The surface this nanobody covers, on a pentapeptide repeat-containing protein from Limosilactobacillus mucosae, runs from a helix across a loop and onto a set of strands. Aromatic and aliphatic side chains make up much of it, with polar and charged ones among them.

Target sequence: MALTQLTPVENWVEIINDNFSKVDLANLNWHRINGACTTLNGAKLAANDLYYANIGQAKLCLLEISGLQISSLTQGVEYFSVPANYSPSHVVSASLDQFSYTAETSFGGGNSFKVWSSVNFISYGNASMVWIHVDGGL

Starting nanobody sequence: QVQLVESGGGLVQAGDSLRLSCAASGRTAGVFFYGWFRQAPGKERERVASIISATGITDYADSVKGRFTISRDNAKRTLYLQMNTLKPEDTAVYYCAAFRPLRGYYWGQGTQVTVSS

Here is the predicted structure of the unmutated complex.
């Protein structure tokens, strides 16, 4: 059975759910890229892994990052990126797990992620993010 | 490693409700989705409901749509299955599961649900 061809659309939740219903996502051919992220603007990452599986011409991606450190944070600046051929085809955001302050990261275009914090630093940050990448898409 | 412990099973009558809980501990980073599976005697284990860890997107087997609801409380690291309008056909051992890409499934010990007619 052919999967629904994925395109850049505003309703990513319905697209993921439709494909989830049609295939056993656990049995996809998963791949791992250890250290897929590039740090920007002086950030450090202790670890990162990008997992992906092909669904038709698209990729279902899971990024796990841990130990993000930014000693002097400028709000909304990009601090890490993924390879362009694995980047989100839609907006993605996530909380960065913290003990004593709030922080988040979001994809705003290109292949890079912006960071925000209630303070002017990130002492360590962890996140897991899921997205769709569409090859040759819009 | 991820450890999963289910609770909340029991004996109920058709039409009743039950709520199952699954406490997750250990390393939960990298879990792509959590799910509830069930296995009736003489049958294969089947997926009942699942939830994608990072997005909260849910999916259900056709046999339970509209009756069962998967949910989670991230602060408590707990997964739930609310089972309404139970039928004798829902009788099974219910398992909590976590899936990590390339590592496979991690399972709890199971909790028995028995629905008498």
């Amino acid at each position: 059975m052919a999967l629904t061809q994925l395109t850049p659309v505003e309703n990513w939740v319905e697209i993921i759910n439709d494909n989830f219903s049609k295939v056993d996502l656990a049995n996809l051919n998963w791949h791992r890229i250890n250290g897929a992220c590039t740090t920007l603007n002086g950030a450090k990452l202790a670890a990162n892994d990008l997992y992906y599986a092909n669904i038709g011409q698209a990729k279902l991606c899971l990024l796990e990052i841990s130990g993000l450190q930014i000693s002097s944070l400028t709000q909304g600046v990009e601090y890490f990126s993924v390879p362009a051929n694995y980047s989100p085809s839609h907006v993605v955001s996530a909380s960065l797990d913290q003990f004593s302050y709030t922080a988040e990261t979001s994809f705003g275009g290109g292949n890079s992620f912006k960071v925000w914090s209630s303070v002017n630093f990130i002492s360590y940050g962890n996140a897991s993010m899921v997205w769709i990448h569409v090859d040759g898409g819009l | 490693q991820v450890q999963l412990v289910e609770s909340g099973g029991g004996l109920v009558q058709a039409g009743d409700s039950l709520r199952l809980s699954c406490a997750a501990s250990g390393r939960t980073a990298g879990v792509f989705f959590y799910g509830w599976f069930r296995q009736a005697p003489g049958k294969e284990r089947e997926r009942v409901a699942s939830i994608i860890s990072a997005t909260g997107i849910t999916d259900y087997a056709d046999s339970v749509k509209g009756r069962f609801t998967i949910s989670r409380d991230n602060a408590k690291r707990t997964l739930y299955l609310q089972m309404n309008t139970l039928k004798p056909e829902d009788t099974a051992v219910y398992y909590c599961a976590a899936f990590r890409p390339l590592r496979g499934y991690y399972w709890g010990q199971g909790t028995q649900v028995t629905v008498s007619s």

Nothing here is measured in an assay: all structures and effects on binding are computed predictions. Numbering is sequential along each chain and follows no antibody scheme.

All three binding loops meet the target at the start. In CDR1, Phe32 lies against target Leu25, Trp30, Leu60, Leu62 and Val130. CDR2 reaches target Phe20, Ser21, Met129 and Val130, while CDR3 covers the area around target Ala26, Trp30 and Tyr51. Each trial edits the current lead, the best design so far, and is compared with it.

## Trial 1: position 33

Changing phenylalanine 33 to tyrosine is expected to weaken the complex greatly. Phe33, in CDR1, only grazes target Ala26, and the variant cannot be placed reliably. An added hydroxyl may be costly to bury, but so slight a contact does not explain so large a loss.

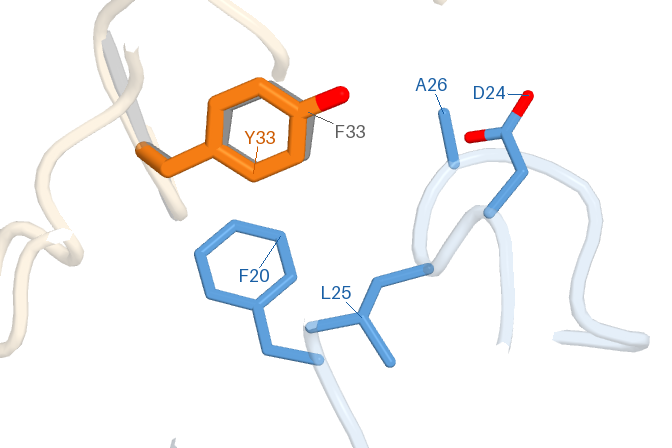
Phenylalanine 33 to tyrosine, with the old side chain gray, the new one orange, and target Phe20, Asp24, Leu25 and Ala26 blue. In every panel, a dashed line is a polar contact in that particular model; the text counts only contacts that most of the models share.

## Trial 2: position 32

In the phenylalanine 32 to tyrosine variant, predicted recognition of the target is far poorer. Phe32 occupies the hydrophobic patch around target Trp30, Leu60 and Leu62, whereas Tyr32 yields no dependable bound structure. The patch probably offers a hydroxyl nothing to replace the water it must shed.

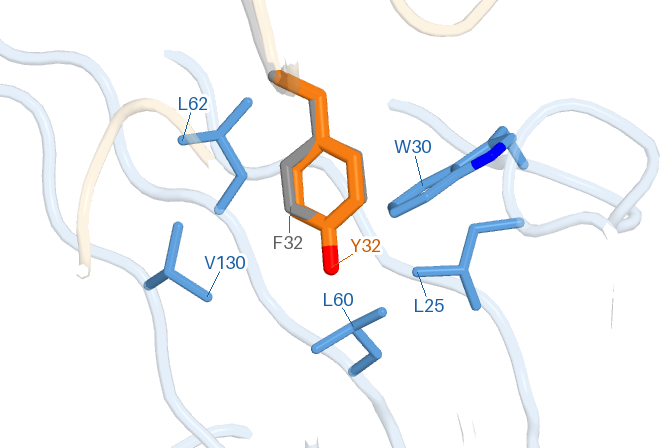
Phenylalanine 32 to tyrosine, beside target Leu25, Trp30, Leu60, Leu62 and Val130.

## Trial 3: positions 52 and 99

Following the edits isoleucine 52 to serine and phenylalanine 99 to tryptophan, the nanobody is predicted to bind much more weakly. Ile52 in CDR2 rests on target Phe20, and Phe99 in CDR3 on target Ala26 and Trp30. The variant's placement is uncertain, and either lost hydrophobic surface or added bulk could be responsible.

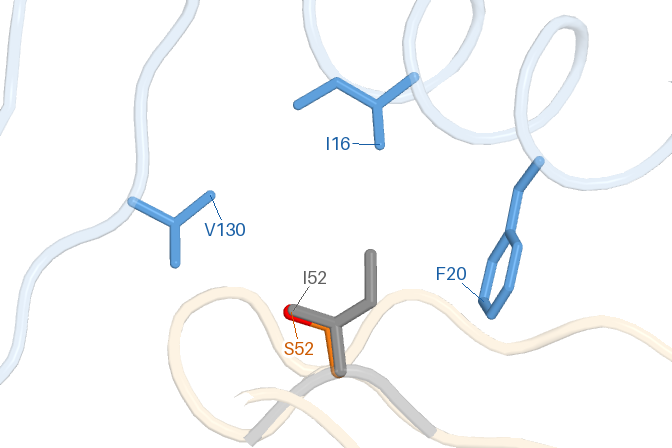
Isoleucine 52 to serine, with target Ile16, Phe20 and Val130.

## Trial 4: position 99

Once phenylalanine 99 is changed to leucine, the modelled interaction is severely undermined. No trustworthy arrangement replaces the ring's contacts with target Ala26 and Trp30. Leucine is also hydrophobic, which suggests that the ring's size or flatness matters.

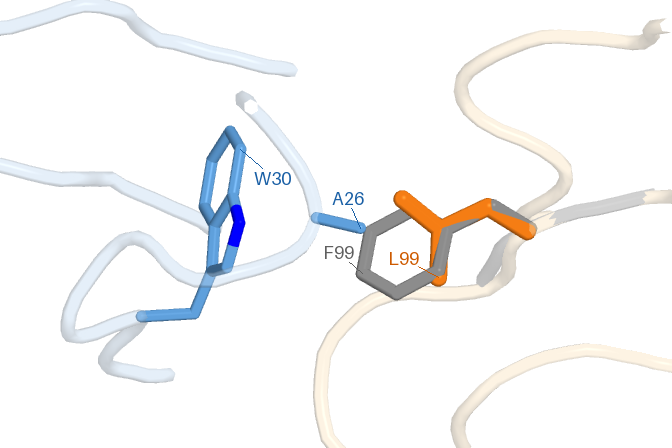
Phenylalanine 99 to leucine, near target Ala26 and Trp30.

## Trial 5: position 102

Changing leucine 102 to proline probably leaves the nanobody binding far less tightly, by prediction. Leu102, in CDR3, touches target Trp30, His31, Arg32 and Tyr51; the variant's contacts cannot be assigned with confidence. Proline has less reach and restricts the backbone, so both packing and loop shape may suffer.

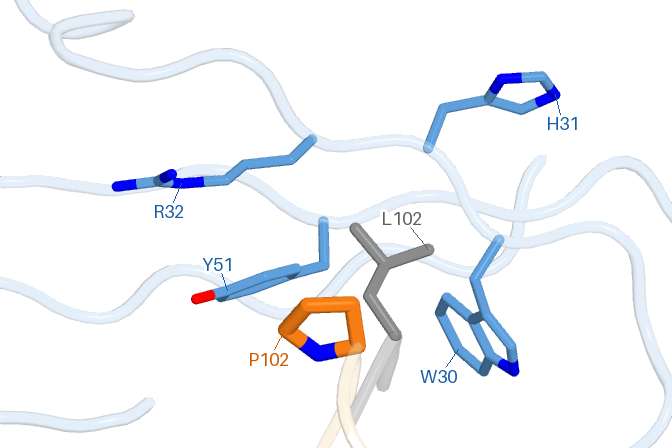
Leucine 102 to proline, with target Trp30, His31, Arg32 and Tyr51.

## Trial 6: position 55

Changing threonine 55 to valine is expected to strengthen the complex. In CDR2, Thr55 touches target Val130, whereas Val55 meets target Trp12, as binder Ile57 now does. Binder Phe32 loses contact with target Leu25. Exchanging a hydroxyl for a methyl preserves the branched shape and plausibly suits these nonpolar neighbours. This variant replaces the starting design as the current lead.

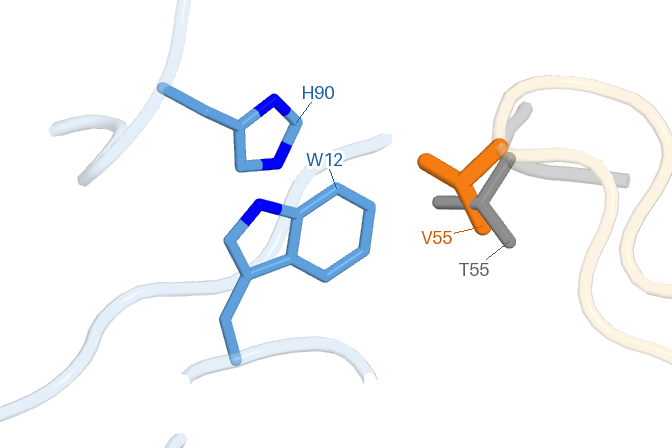
Threonine 55 to valine, beside target Trp12 and His90.

## Trial 7: position 100

In the arginine 100 to asparagine variant, computed recognition is much poorer. Arg100, in CDR3, forms a salt bridge with target Glu64 that short, neutral asparagine cannot reproduce. With no reliable structure for the variant, however, an effect on the loop's conformation is also possible.

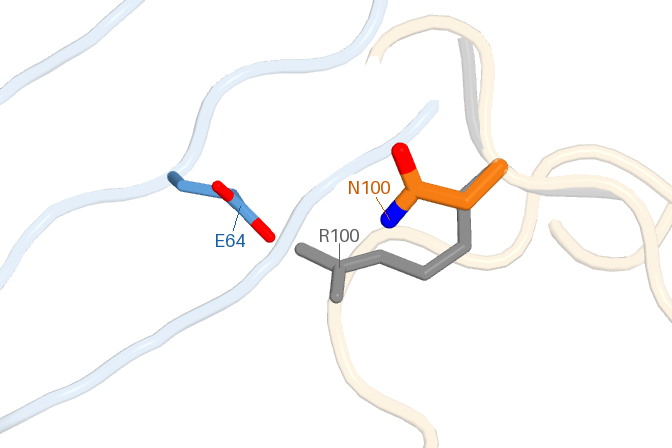
Arginine 100 to asparagine, with target Glu64.

## Trial 8: position 59

Following the edit aspartate 59 to valine, the nanobody is predicted to bind much more strongly. Asp59, in CDR2, lies against Phe20 and Ser21 of the target's helix, and Val59 keeps the Phe20 contact. Elsewhere, hydrogen bonds appear from binder Arg47 to the backbone of target Phe20 and from binder Tyr105 to target Asp24. Removing a charge beside an aromatic ring probably makes this surface easier to bury. The variant becomes the current lead.

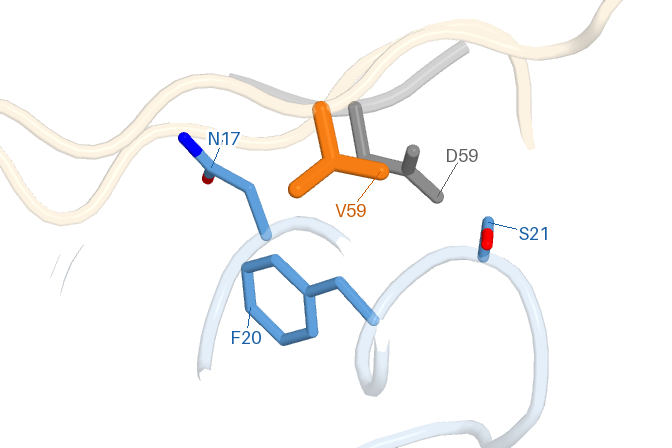
Aspartate 59 to valine, near target Asn17, Phe20 and Ser21.

## Trial 9: position 29

Once alanine 29 is changed to methionine, the modelled interaction stays about as in the current lead. Ala29, in CDR1, skims target Glu64 and Ser128, while Met29 reaches target Asn126. A longer nonpolar chain seems to gain little among these polar residues, and the edit is not kept.

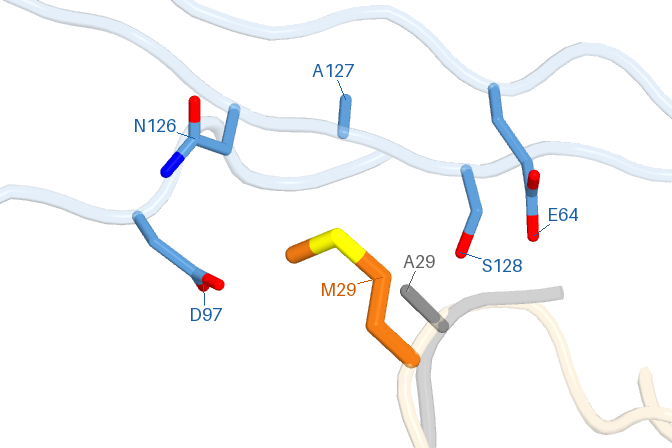
Alanine 29 to methionine, with target Glu64, Asn126 and Ser128.

## Trial 10: position 29

Changing alanine 29 to glutamine probably leaves predicted binding about as tight as before. Gln29 settles against target Ala127 and Ser128, but binder Arg47 loses its hydrogen bond to target Phe20. These changes may cancel, or the position may simply matter little. Alanine stays.

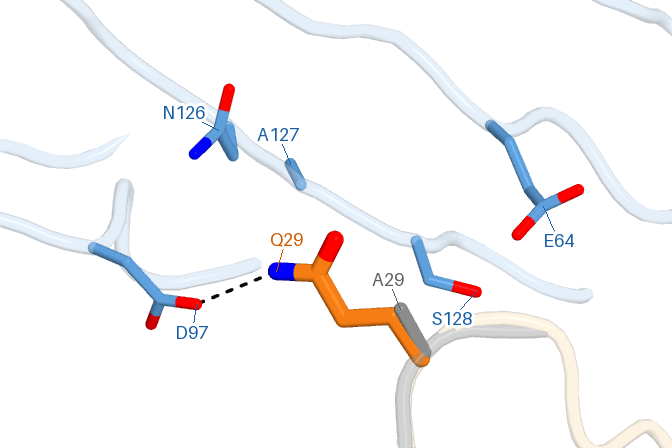
Alanine 29 to glutamine, beside target Glu64, Ala127 and Ser128.

## Trial 11: position 102

Changing leucine 102 to valine is expected to weaken the complex. Val102 retains target Trp30 and Tyr51 but loses His31 and Arg32. A regained salt bridge between binder Arg100 and target Glu64 does not compensate. Together with the proline result, this suggests that leucine's reach is useful.

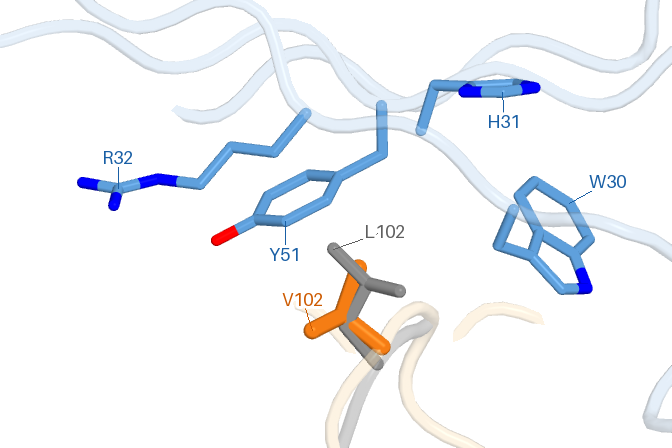
Leucine 102 to valine, with target Trp30, His31, Arg32 and Tyr51.

## Trial 12: position 33

In the phenylalanine 33 to arginine variant, predicted recognition is far poorer. In the current lead Phe33 leans on target Leu25, while the variant has no convincing bound arrangement. A charged group is probably a poor substitute for a ring beside that leucine.

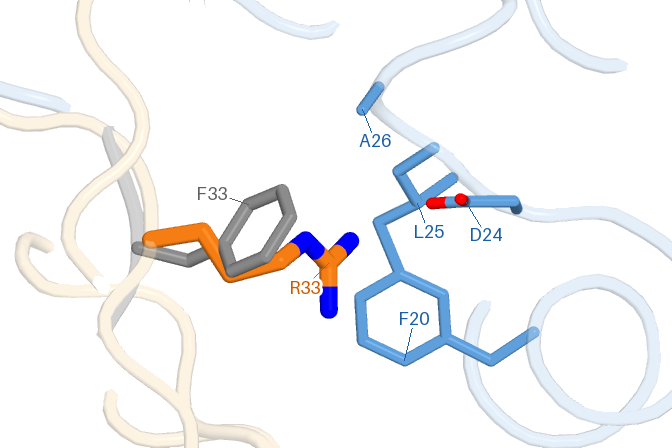
Phenylalanine 33 to arginine, near target Phe20, Asp24, Leu25 and Ala26.

## Trial 13: positions 55 and 105

Following the edits valine 55 to alanine and tyrosine 105 to leucine, computed binding is much weaker. Val55 lightly brushes target His90, Val130 and Trp131; Ala55 brushes only Val130. In CDR3, Leu105 keeps tyrosine's contact with target Ala26 but lacks its hydrogen bond to Asp24. Binder Arg47 also loses its bond to target Phe20, and a backbone bond to target Ser128 shifts from binder Gly30 to Ala29. Neither edit can be blamed alone.

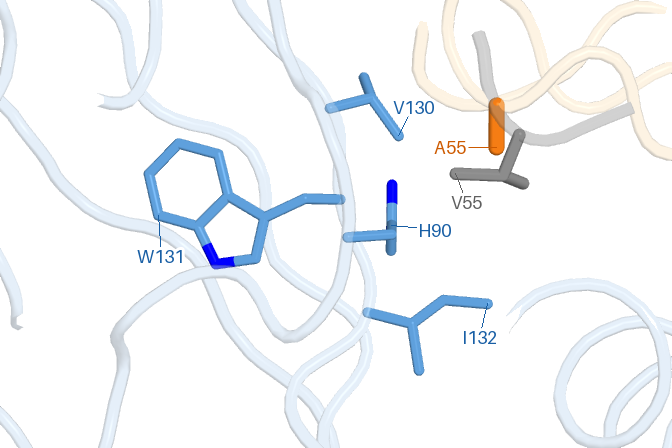
Valine 55 to alanine, with target His90, Val130, Trp131 and Ile132.

## Trial 14: positions 32 and 100

Once phenylalanine 32 is changed to methionine and arginine 100 to tyrosine, the modelled interaction is strengthened. Met32 keeps target Trp30, Leu60, Leu62 and Val130 and adds Cys61. Arg100 by now scarcely reaches target Glu64, and Tyr100 makes no consistent contact.

Binder Ile52 gains target Leu25 and Leu60, although binder Arg47 and Val59 lose target Phe20, and binder Ile57 loses target Ile16. Flexible methionine may fit the patch more closely, but the two edits' contributions cannot be separated. Both pass into the current lead.

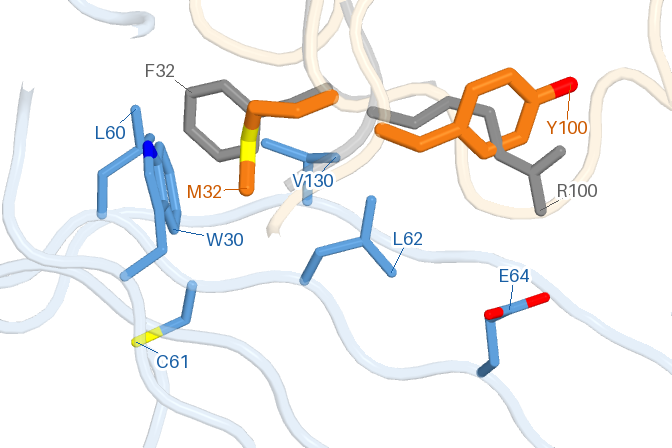
Phenylalanine 32 to methionine and arginine 100 to tyrosine, with target Trp30, Leu60, Cys61, Leu62, Glu64 and Val130.

## Trial 15: position 57

Changing isoleucine 57 to asparagine probably leaves the nanobody binding less tightly, as modelled. Both side chains touch target Phe20 from CDR2, and Asn57 adds a hydrogen bond to target Asn17. Nearby packing shifts, and binder Leu102 loses target His31. The new bond may not repay the cost of placing an amide against the ring.

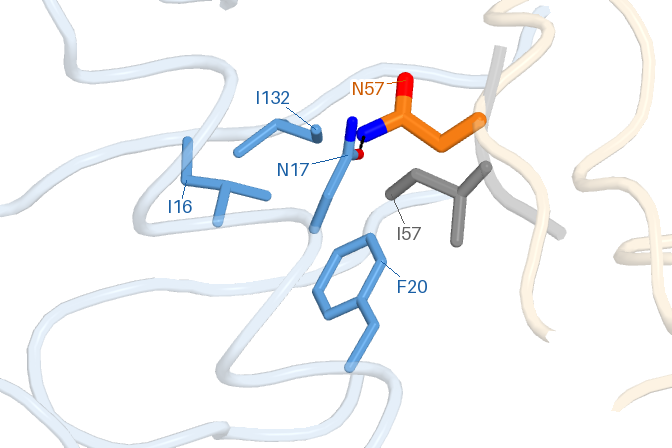
Isoleucine 57 to asparagine, beside target Ile16, Asn17, Phe20 and Ile132.

## Trial 16: positions 33 and 105

Changing phenylalanine 33 to tyrosine and tyrosine 105 to phenylalanine is expected to weaken the complex. Tyr33 still touches target Leu25 and trades packing against Ala26 for a hydrogen bond to its backbone. Phe105 stays on target Ala26. Binder Ile52 gains target Phe20, while binder Leu102 loses target His31. Trial 1 casts suspicion on Tyr33, though either edit could contribute.

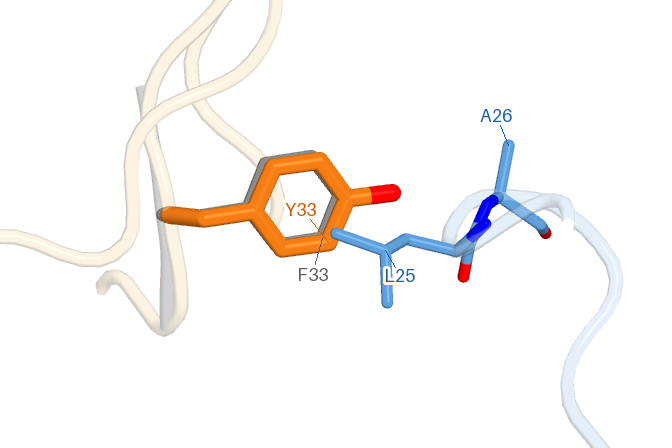
Phenylalanine 33 to tyrosine, with target Leu25 and Ala26.

## Trial 17: position 32

In the methionine 32 to tryptophan variant, predicted recognition is much poorer. Met32 nestles among target Trp30, Leu60, Cys61, Leu62 and Val130, but the variant cannot be positioned with any certainty. The rigid double ring is probably too large for this site.

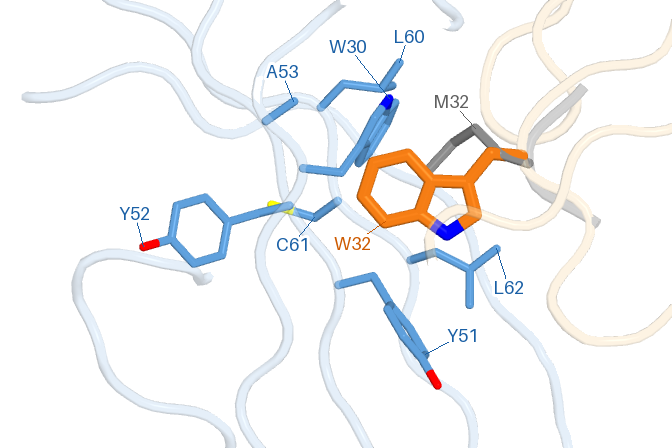
Methionine 32 to tryptophan, near target Trp30, Tyr51, Leu60, Cys61 and Leu62.

## Trial 18: positions 52 and 105

Following the edits isoleucine 52 to threonine and tyrosine 105 to proline, the nanobody is predicted to bind far more weakly. Ile52 contacts target Leu25 and Leu60, and Tyr105 covers target Ala26; the variant's contacts are uncertain. Threonine adds polarity and proline may distort CDR3, so either could account for the loss.

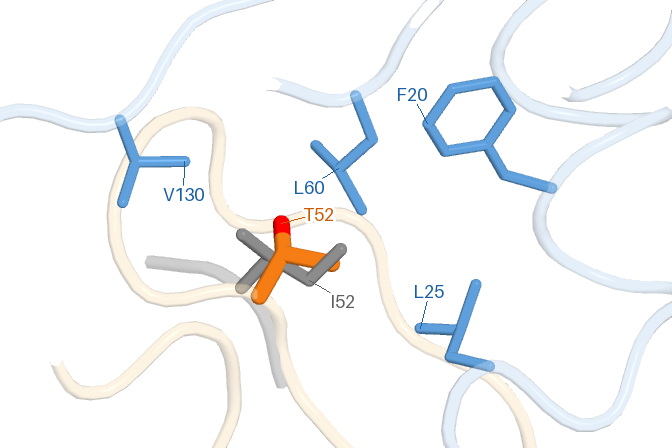
Isoleucine 52 to threonine, with target Phe20, Leu25, Leu60 and Val130.

## What the target favors

The best design comes from trial 14 and is predicted to bind far better than the start, with a confidently modelled interface. It carries threonine 55 to valine, aspartate 59 to valine, phenylalanine 32 to methionine and arginine 100 to tyrosine.

Final nanobody sequence: QVQLVESGGGLVQAGDSLRLSCAASGRTAGVMFYGWFRQAPGKERERVASIISAVGITVYADSVKGRFTISRDNAKRTLYLQMNTLKPEDTAVYYCAAFYPLRGYYWGQGTQVTVSS

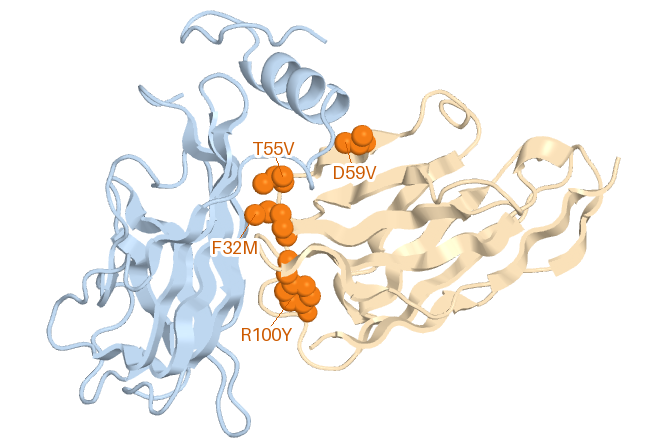
The whole final complex, with the target pale blue, the binder pale orange and side chains that differ from the start as orange spheres.

The predictions favor a largely hydrophobic interface with closely matched side chains. At binder position 32, methionine or phenylalanine suits the patch around target Trp30, Leu60 and Leu62. Phenylalanine is preferred at binder positions 33 and 99, beside target Ala26, and leucine at 102, where it spans target Trp30, His31, Arg32 and Tyr51.

In CDR2, the predictions favor branched nonpolar residues: Val55 by target Trp131 and Ile132, and Ile57 and Val59 along the target's helix at Phe20 and Ser21. Binder Ile52 and Tyr105 appear worth keeping, though that evidence comes only from paired edits. Binder position 29 is tolerant, and position 100 accepts tyrosine alongside Met32, so a salt bridge to target Glu64 seems dispensable.

In the binder, the predictions argue against tyrosine or tryptophan at 32, a hydroxyl or positive charge at 33, smaller residues at 99 and 102, and asparagine at 100. They also disfavor the polar side chains seen at 55, 57 and 59, even where one offers an extra hydrogen bond.